The target is adenylate kinase from the Fusarium solani species complex.

Target sequence: MTEPKLIPTSEKLIFIGMLGGPGSGKSSQCRLLAQTFKVEHVSVGDLLWAEMNREGSPHAATIRGNMMEGTIGSKELTVGLLKSHIRQRLEHGMRAFIIDGFPRDIVQLQHFEVEVGALECLIHLDCPNETLMHRLSPRGRFDDQVETIRGRLRTFNTITSEAIEYFRGEGKLKVLNGDQAMEMVQEQLRGIIEGVAELRQTS

Starting binder: DKEKLKEVVRKFDGIPKSISDYVLYIIDKGNSVDEILIRLINLMDYIGDEDQEKLKKLIDALVFAIKKMEE

Structure prediction before any mutation:
Amino acid sequence: MTEPKLIPTSEKLIFIGMLGGPGSGKSSQCRLLAQTFKVEHVSVGDLLWAEMNREGSPHAATIRGNMMEGTIGSKELTVGLLKSHIRQRLEHGMRAFIIDGFPRDIVQLQHFEVEVGALECLIHLDCPNETLMHRLSPRGRFDDQVETIRGRLRTFNTITSEAIEYFRGEGKLKVLNGDQAMEMVQEQLRGIIEGVAELRQTS
Amino acid sequence: DKEKLKEVVRKFDGIPKSISDYVLYIIDKGNSVDEILIRLINLMDYIGDEDQEKLKKLIDALVFAIKKMEE
Repeated sequence: MTEPKLIPTSEKLIFIGMLGGPGSGKSSQCRLLAQTFKVEHVSVGDLLWAEMNREGSPHAATIRGNMMEGTIGSKELTVGLLKSHIRQRLEHGMRAFIIDGFPRDIVQLQHFEVEVGALECLIHLDCPNETLMHRLSPRGRFDDQVETIRGRLRTFNTITSEAIEYFRGEGKLKVLNGDQAMEMVQEQLRGIIEGVAELRQTS
Repeated sequence: DKEKLKEVVRKFDGIPKSISDYVLYIIDKGNSVDEILIRLINLMDYIGDEDQEKLKKLIDALVFAIKKMEE
């Protein structure tokens, strides 16, 4: 199982992880980067959504259940979708990828490293949980009903924080303030991508 | 009640049908207001930024309707 060539080996492949909570503008930023650099935006959320809605998918019920319960799907499911998508894009000449919404935990990361390759770095678009809580502002003050939501958010952030701290310990974490204007965030992201030598615009 | 919440969803403009169908499903399967709201927030991880903004506005409308029902 560990030796089928999942990815052509003649050229270096570049994988960059991107994390940020709802309201951070993560996917919009990734799309803008793909317009500027020779890099493809790969959204785990989009892949899961597409698979959940694909007629005849053997995974649709599982993905729906994970969405409903707020659980991170199995590493096999998420990495399998990523691997399949990346393989198809390699056939179309893509060699660098920004993986939006990945990794959500250490187990996913480790499985991706075995099945696909190592992440060059992780970009964390840090946006306070307060942005998500403001979506509930029509209910007035955050009351007892909101504490369940806060508890859920804290638990999810703890699991993902372990992956983030792994990259910090390896010196591969790039943290950006997601509360800045979109143009400011984009400028800083361009600087990070240009720092990856093989993504540098040479023309 | 659920039918009033579902009517808010059905009348809401600008959200893709595939997303609104899942919102209706979440409302239908919810056992409480809190469970419904948490699940709607979970849905945001599966959709892009533009649809997240639309869903946020729909959640605001639902919260307003829930508040009116509780009065």

All structures and changes in binding described here are predictions, not measurements.

## Position 45

What happens when the binder's Asp45, in helix 3, takes the mutation D45Q? Predicted binding is essentially unchanged, and the starting design remains the reference. The aspartate forms a salt bridge with the target's Arg104, while the neutral glutamine hydrogen-bonds to the same residue. A polar partner seems to be enough here, even without a charge.

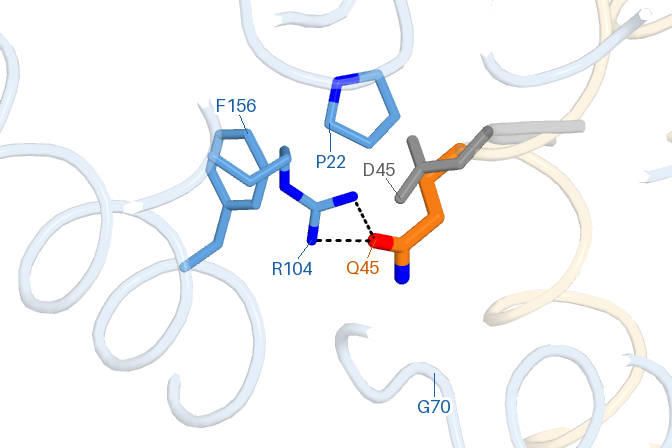
D45Q, with the old side chain in gray, the new one in orange, and target residues Pro22, Gly70, Arg104 and Phe156 in blue. Only one of the repeated predictions is pictured each time, with dashes for its possible hydrogen bonds; the text counts only contacts that most of the models share.

## Position 26

What does a larger side chain in helix 2, I26W, do? It reduces predicted binding. Isoleucine and tryptophan both rest against the target's Met68, so the bulky ring finds no new partner. Elsewhere, the binder's Asn42 gains a hydrogen bond and its Gln52 loses one, an exchange that does not clearly explain the decline.

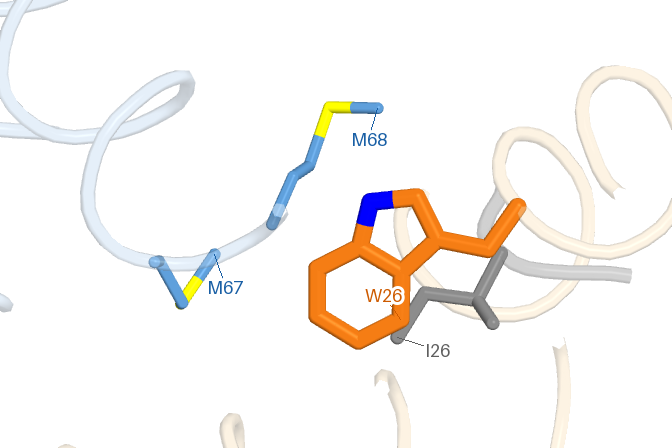
I26W beside the target's Met67 and Met68.

## Position 44

How does M44F, in helix 3, fare? Predicted binding is improved, and this design becomes the reference. Methionine lies against the target's Pro22 and Arg135, whereas phenylalanine meets Leu136. A rigid, nonpolar ring plausibly suits that leucine, though other contacts change too: the binder's Ser18 now reaches the target's Trp49, and the binder's Asp45 pairs with the target's Arg152 in place of Arg104.

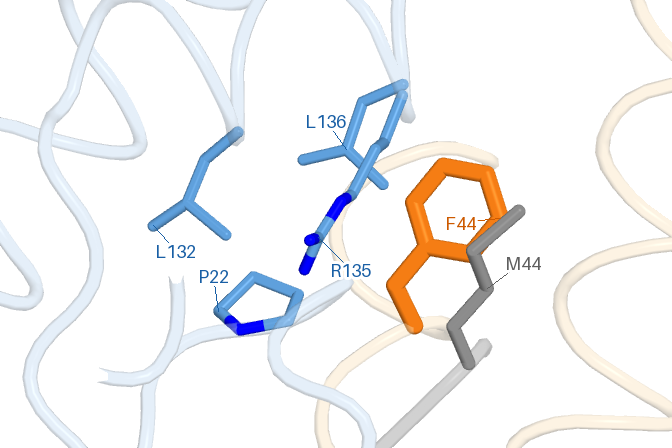
M44F with the target's Pro22, Leu132, Arg135 and Leu136.

## Positions 44, 45 and 47

What follows from combining F44W, D45E and I47A? Predicted binding is greatly reduced. In the reference, the binder's Phe44 contacts the target's Leu136, Asp45 pairs with its Arg152, and Ile47, in the loop after helix 3, leans on its Trp49. The variant cannot be placed reliably on the target. Enlarging two side chains and trimming a third may spoil the fit, but their effects cannot be separated.

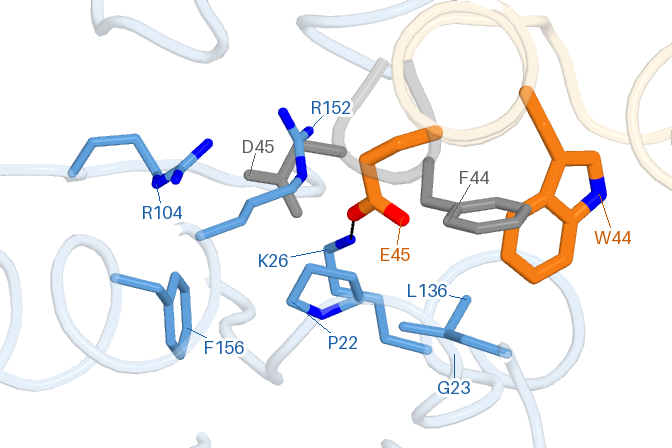
D45E and F44W among target residues including Pro22, Arg104, Leu136 and Arg152.

## Positions 19, 39 and 43

What about I19M in helix 2, with R39S and L43R in helix 3? This design is expected to reduce affinity sharply, and its placement is uncertain. In the reference, the binder's Ile19 touches the target's Trp49, Arg39 lies along its Met68 and forms a salt bridge with its Glu69, and Leu43 grazes its Met67. Serine cannot replace that salt bridge, and the new arginine brings charge to a nonpolar spot. Either could contribute.

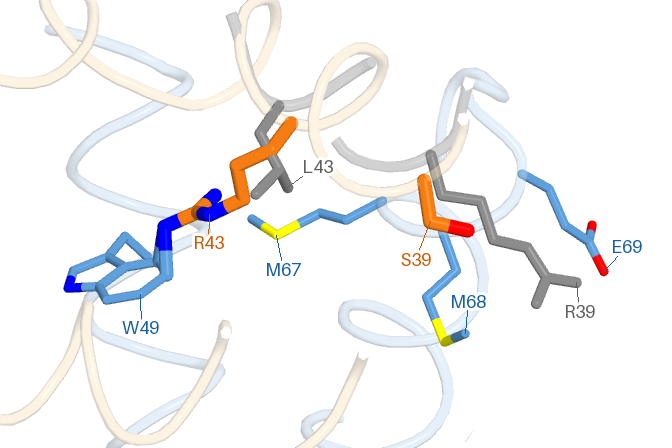
L43R and R39S with the target's Trp49, Met67, Met68 and Glu69.

## Positions 18, 39 and 59

Where do S18N, R39E and I59V lead? Predicted binding is much reduced, with no dependable model of the complex. In the reference, the binder's Ser18 touches the target's Trp49, while its Ile59, in helix 4, has no lasting contact. Glutamate at binder position 39 would face the target's Glu69, turning attraction into repulsion. That is a likely cause, though it is not tested alone.

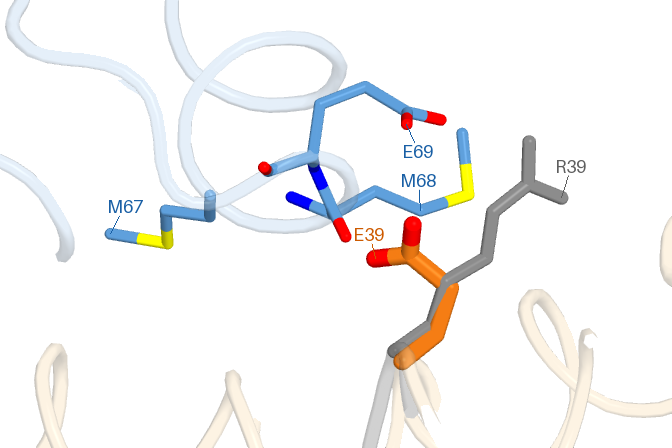
R39E, laid onto the reference's pose, near the target's Met67, Met68 and Glu69.

## Positions 39 and 49

What is the effect of R39L with D49Q? Together they are expected to reduce affinity greatly, and no convincing arrangement emerges. Leucine cannot make the binder's salt bridge to the target's Glu69. Meanwhile the binder's Asp49, in helix 4, normally nestles against the target's Gly25 and hydrogen-bonds to Ser27 and Ser28, including their backbone. This is the kinase's phosphate-binding region, which plausibly suits a short, negative side chain better than glutamine. Both losses may matter.

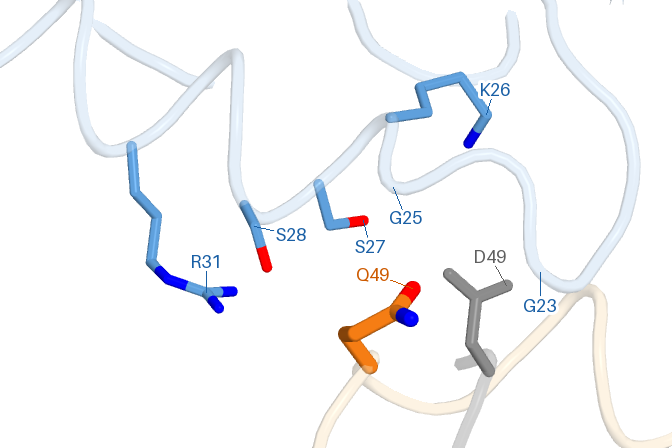
D49Q with the target's Gly23, Gly25, Lys26, Ser27, Ser28 and Arg31.

## Position 45 again

How does D45P compare with the reference? Predicted binding is reduced. The salt bridge to the target's Arg152 gives way to a contact with its Pro22, and the binder's Lys56 leaves the target's Leu136. The earlier glutamine could still hydrogen-bond to an arginine; proline's side chain cannot, and it may also strain helix 3.

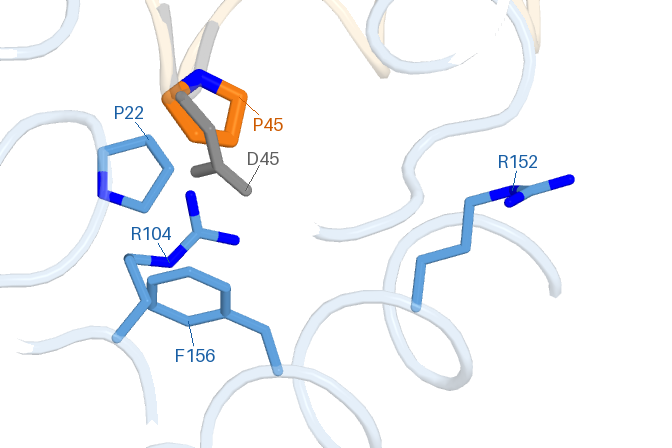
D45P with the target's Pro22, Arg104, Arg152 and Phe156.

## Positions 39, 41 and 63

What do R39K, I41Q and V63S do together? Predicted binding is about the same, so the reference stays. Lysine keeps arginine's contacts with the target's Met68 and Glu69, suggesting that either long, positive side chain can serve. Where the binder's Ile41 meets the target's Ile149 and Arg152, glutamine retains both neighbours and adds a hydrogen bond to Gln145. In helix 4, valine's packing against the target's Pro138 and Phe142 is lost, and serine only brushes Arg139 and Arg141. Gains and losses may cancel.

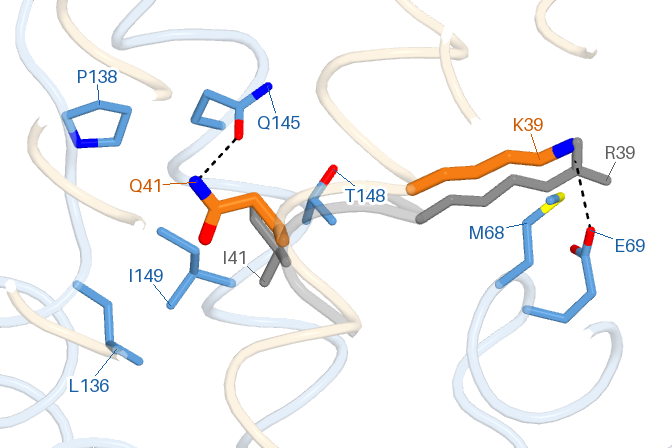
I41Q and R39K with target residues including Met68, Glu69, Gln145 and Ile149.

## Positions 48, 50 and 59

What comes of G48S in the loop, with E50D and I59Y in helix 4? The combination is expected to enhance affinity and becomes the reference. The binder's Ser48, like the glycine before it, only skims the target's Ser27. The other two positions previously had no stable partner; now Asp50 forms a salt bridge with the target's Arg31, and Tyr59 lightly touches its Leu136. The binder's Ile41 and Leu43 also gain packing, on the target's Leu136 and Trp49 respectively. The new charge pair may help, but no mutation can take the credit alone.

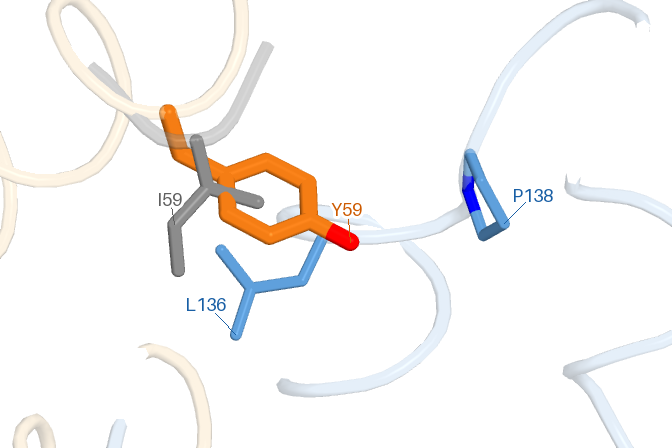
I59Y near the target's Leu136 and Pro138.

## Position 43

Does L43M, in helix 3, make a difference? It reduces predicted binding. Both side chains sit against the target's Trp49, and the binder even gains contacts elsewhere, including a hydrogen bond from its Tyr59 to the backbone of the target's Leu136. The contacts therefore do not explain the result. Perhaps branched leucine holds this spot more firmly than flexible methionine.

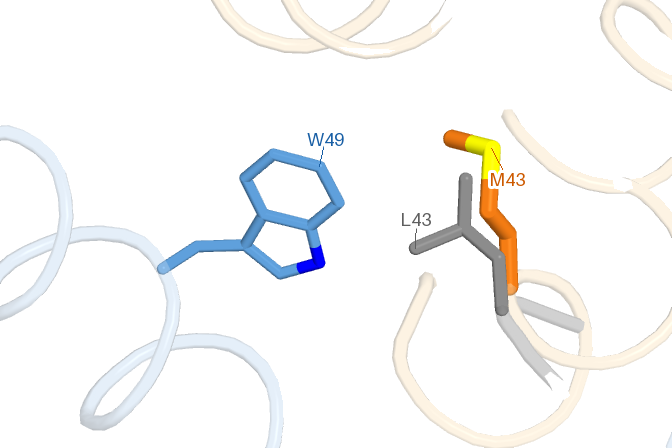
L43M beside the target's Trp49.

## Positions 43, 52 and 67

What happens with L43F, Q52S and K67L? Predicted binding is severely reduced, and the binder's position becomes unclear. In the reference, its Leu43 meets the target's Trp49, while in helix 4 its Gln52 hydrogen-bonds to the backbone of the target's Gly23 and its Lys67 just reaches the target's Arg139 and Gly140. Phenylalanine might crowd the tryptophan, and serine might be too short for the hydrogen bond, but neither idea is tested separately.

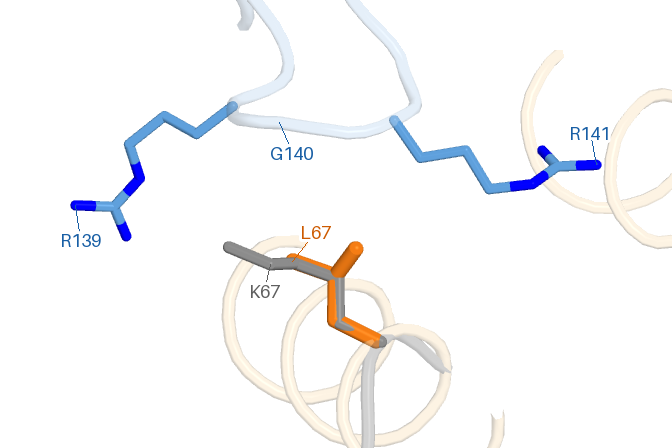
K67L, laid onto the reference's pose, near the target's Arg139, Gly140 and Arg141.

## Positions 19, 49 and 56

How does the binder respond to I19A, D49E and K56G? A large reduction in affinity is expected, and the binder shifts on the target. Its Ala19 still touches the target's Trp49. Glutamate at binder position 49 keeps a hydrogen bond to the target's Ser28 and reaches Arg31, but loses aspartate's bonds to the backbone of Ser27 and Ser28, so charge alone may not suffice. Glycine at binder position 56 gives up lysine's packing on the target's Arg135 and Leu136, makes a backbone hydrogen bond to Arg141, and may loosen helix 4. The causes remain entangled.

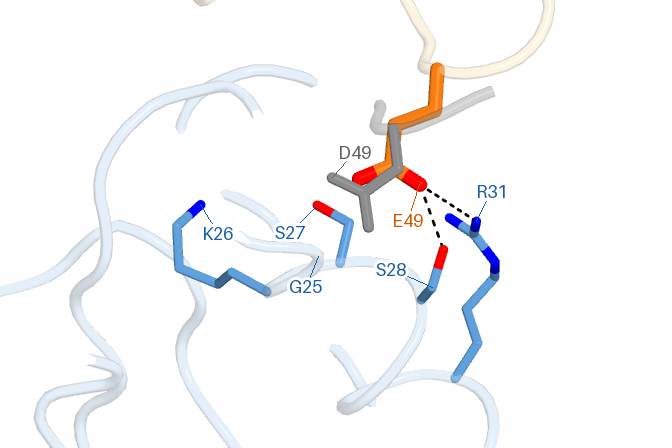
D49E with the target's Gly25, Lys26, Ser27, Ser28 and Arg31.

## Positions 22 and 37

And Y22M in helix 2, with L37K in helix 3? Predicted binding is improved, making this the reference. Tyrosine contacts the target's Trp49, Met52, Arg64 and Met67 and hydrogen-bonds to the backbone of Arg64 and Met68; methionine keeps only the packing on Trp49 and Arg64. Leucine touches the target's Phe142, whereas lysine has no regular partner. These losses do not explain the gain. The binder may settle differently, since its Asn42, Tyr46 and Lys56 gain contacts with the target's Met68, Asn66 and Ser137 respectively.

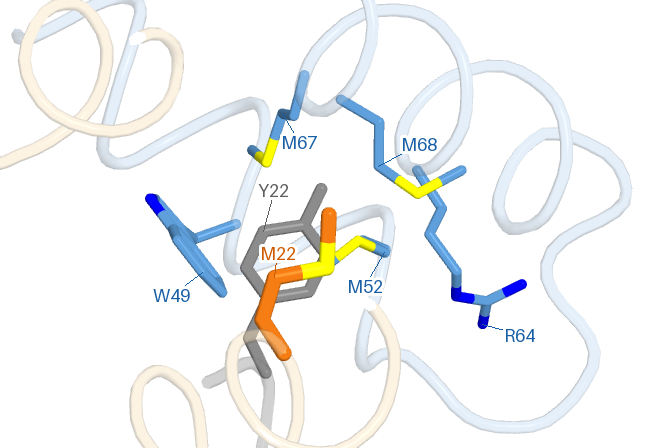
Y22M with the target's Trp49, Met52, Arg64, Met67 and Met68.

## Positions 19, 25 and 43

What results from I19A, Y25T and L43K? Predicted binding is greatly reduced, and no trustworthy placement is found. The first two mutations shrink helix 2 side chains that cover the target's Trp49 (from Ile19) and its Arg64 and Met68 (from Tyr25). The third puts a charge where leucine grazes the target's Met67. Together they probably weaken a largely nonpolar patch.

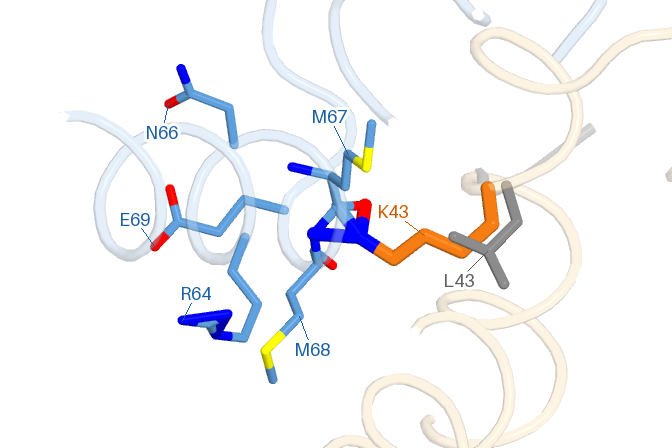
L43K with the target's Arg64, Asn66, Met67, Met68 and Glu69.

## What the target wants

The best design carries Y22M, L37K, M44F, G48S, E50D and I59Y. Its modelled interface is confident, and its predicted binding is greatly improved over the start.

Final binder: DKEKLKEVVRKFDGIPKSISDMVLYIIDKGNSVDEIKIRLINLFDYISDDDQEKLKKLYDALVFAIKKMEE

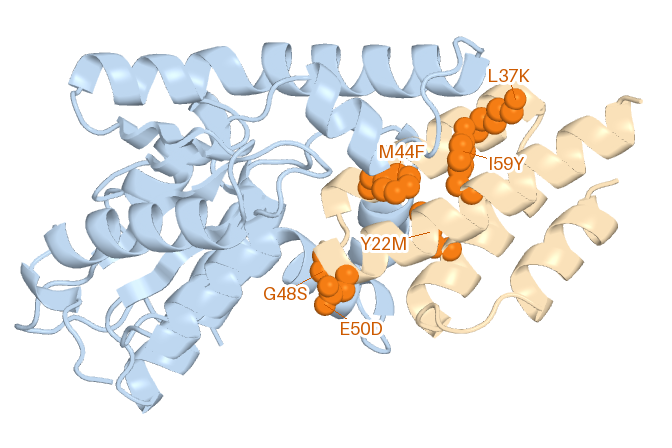
The whole final complex, with the target in pale blue, the binder in pale orange, and side chains that differ from the start as orange spheres.

The predictions favor nonpolar cover for the target's Trp49, Met67 and Met68, supplied by the binder's Ile19, Met22, Tyr25, Ile26, Tyr46 and Ile47. They prefer leucine at binder position 43, and phenylalanine at 44 against the target's Leu136.

The favored polar anchors on the binder are arginine or lysine at 39, facing the target's Glu69; aspartate at 45, or possibly another polar residue, facing a target arginine; and aspartate at 49, against the target's Ser27 and Ser28. The binder's Gln52 and Lys56 add contacts at the target's Gly23 and Arg135 to Pro138. Support for positions 19, 25, 39, 47, 49, 52 and 56 comes from contacts and combined mutations, so it is less direct.

In the binder, the predictions argue against tryptophan at 26, methionine at 43 and proline at 45. More tentatively, they discourage removing the positive charge at 39, adding charge at 43, or lengthening the side chain at 49.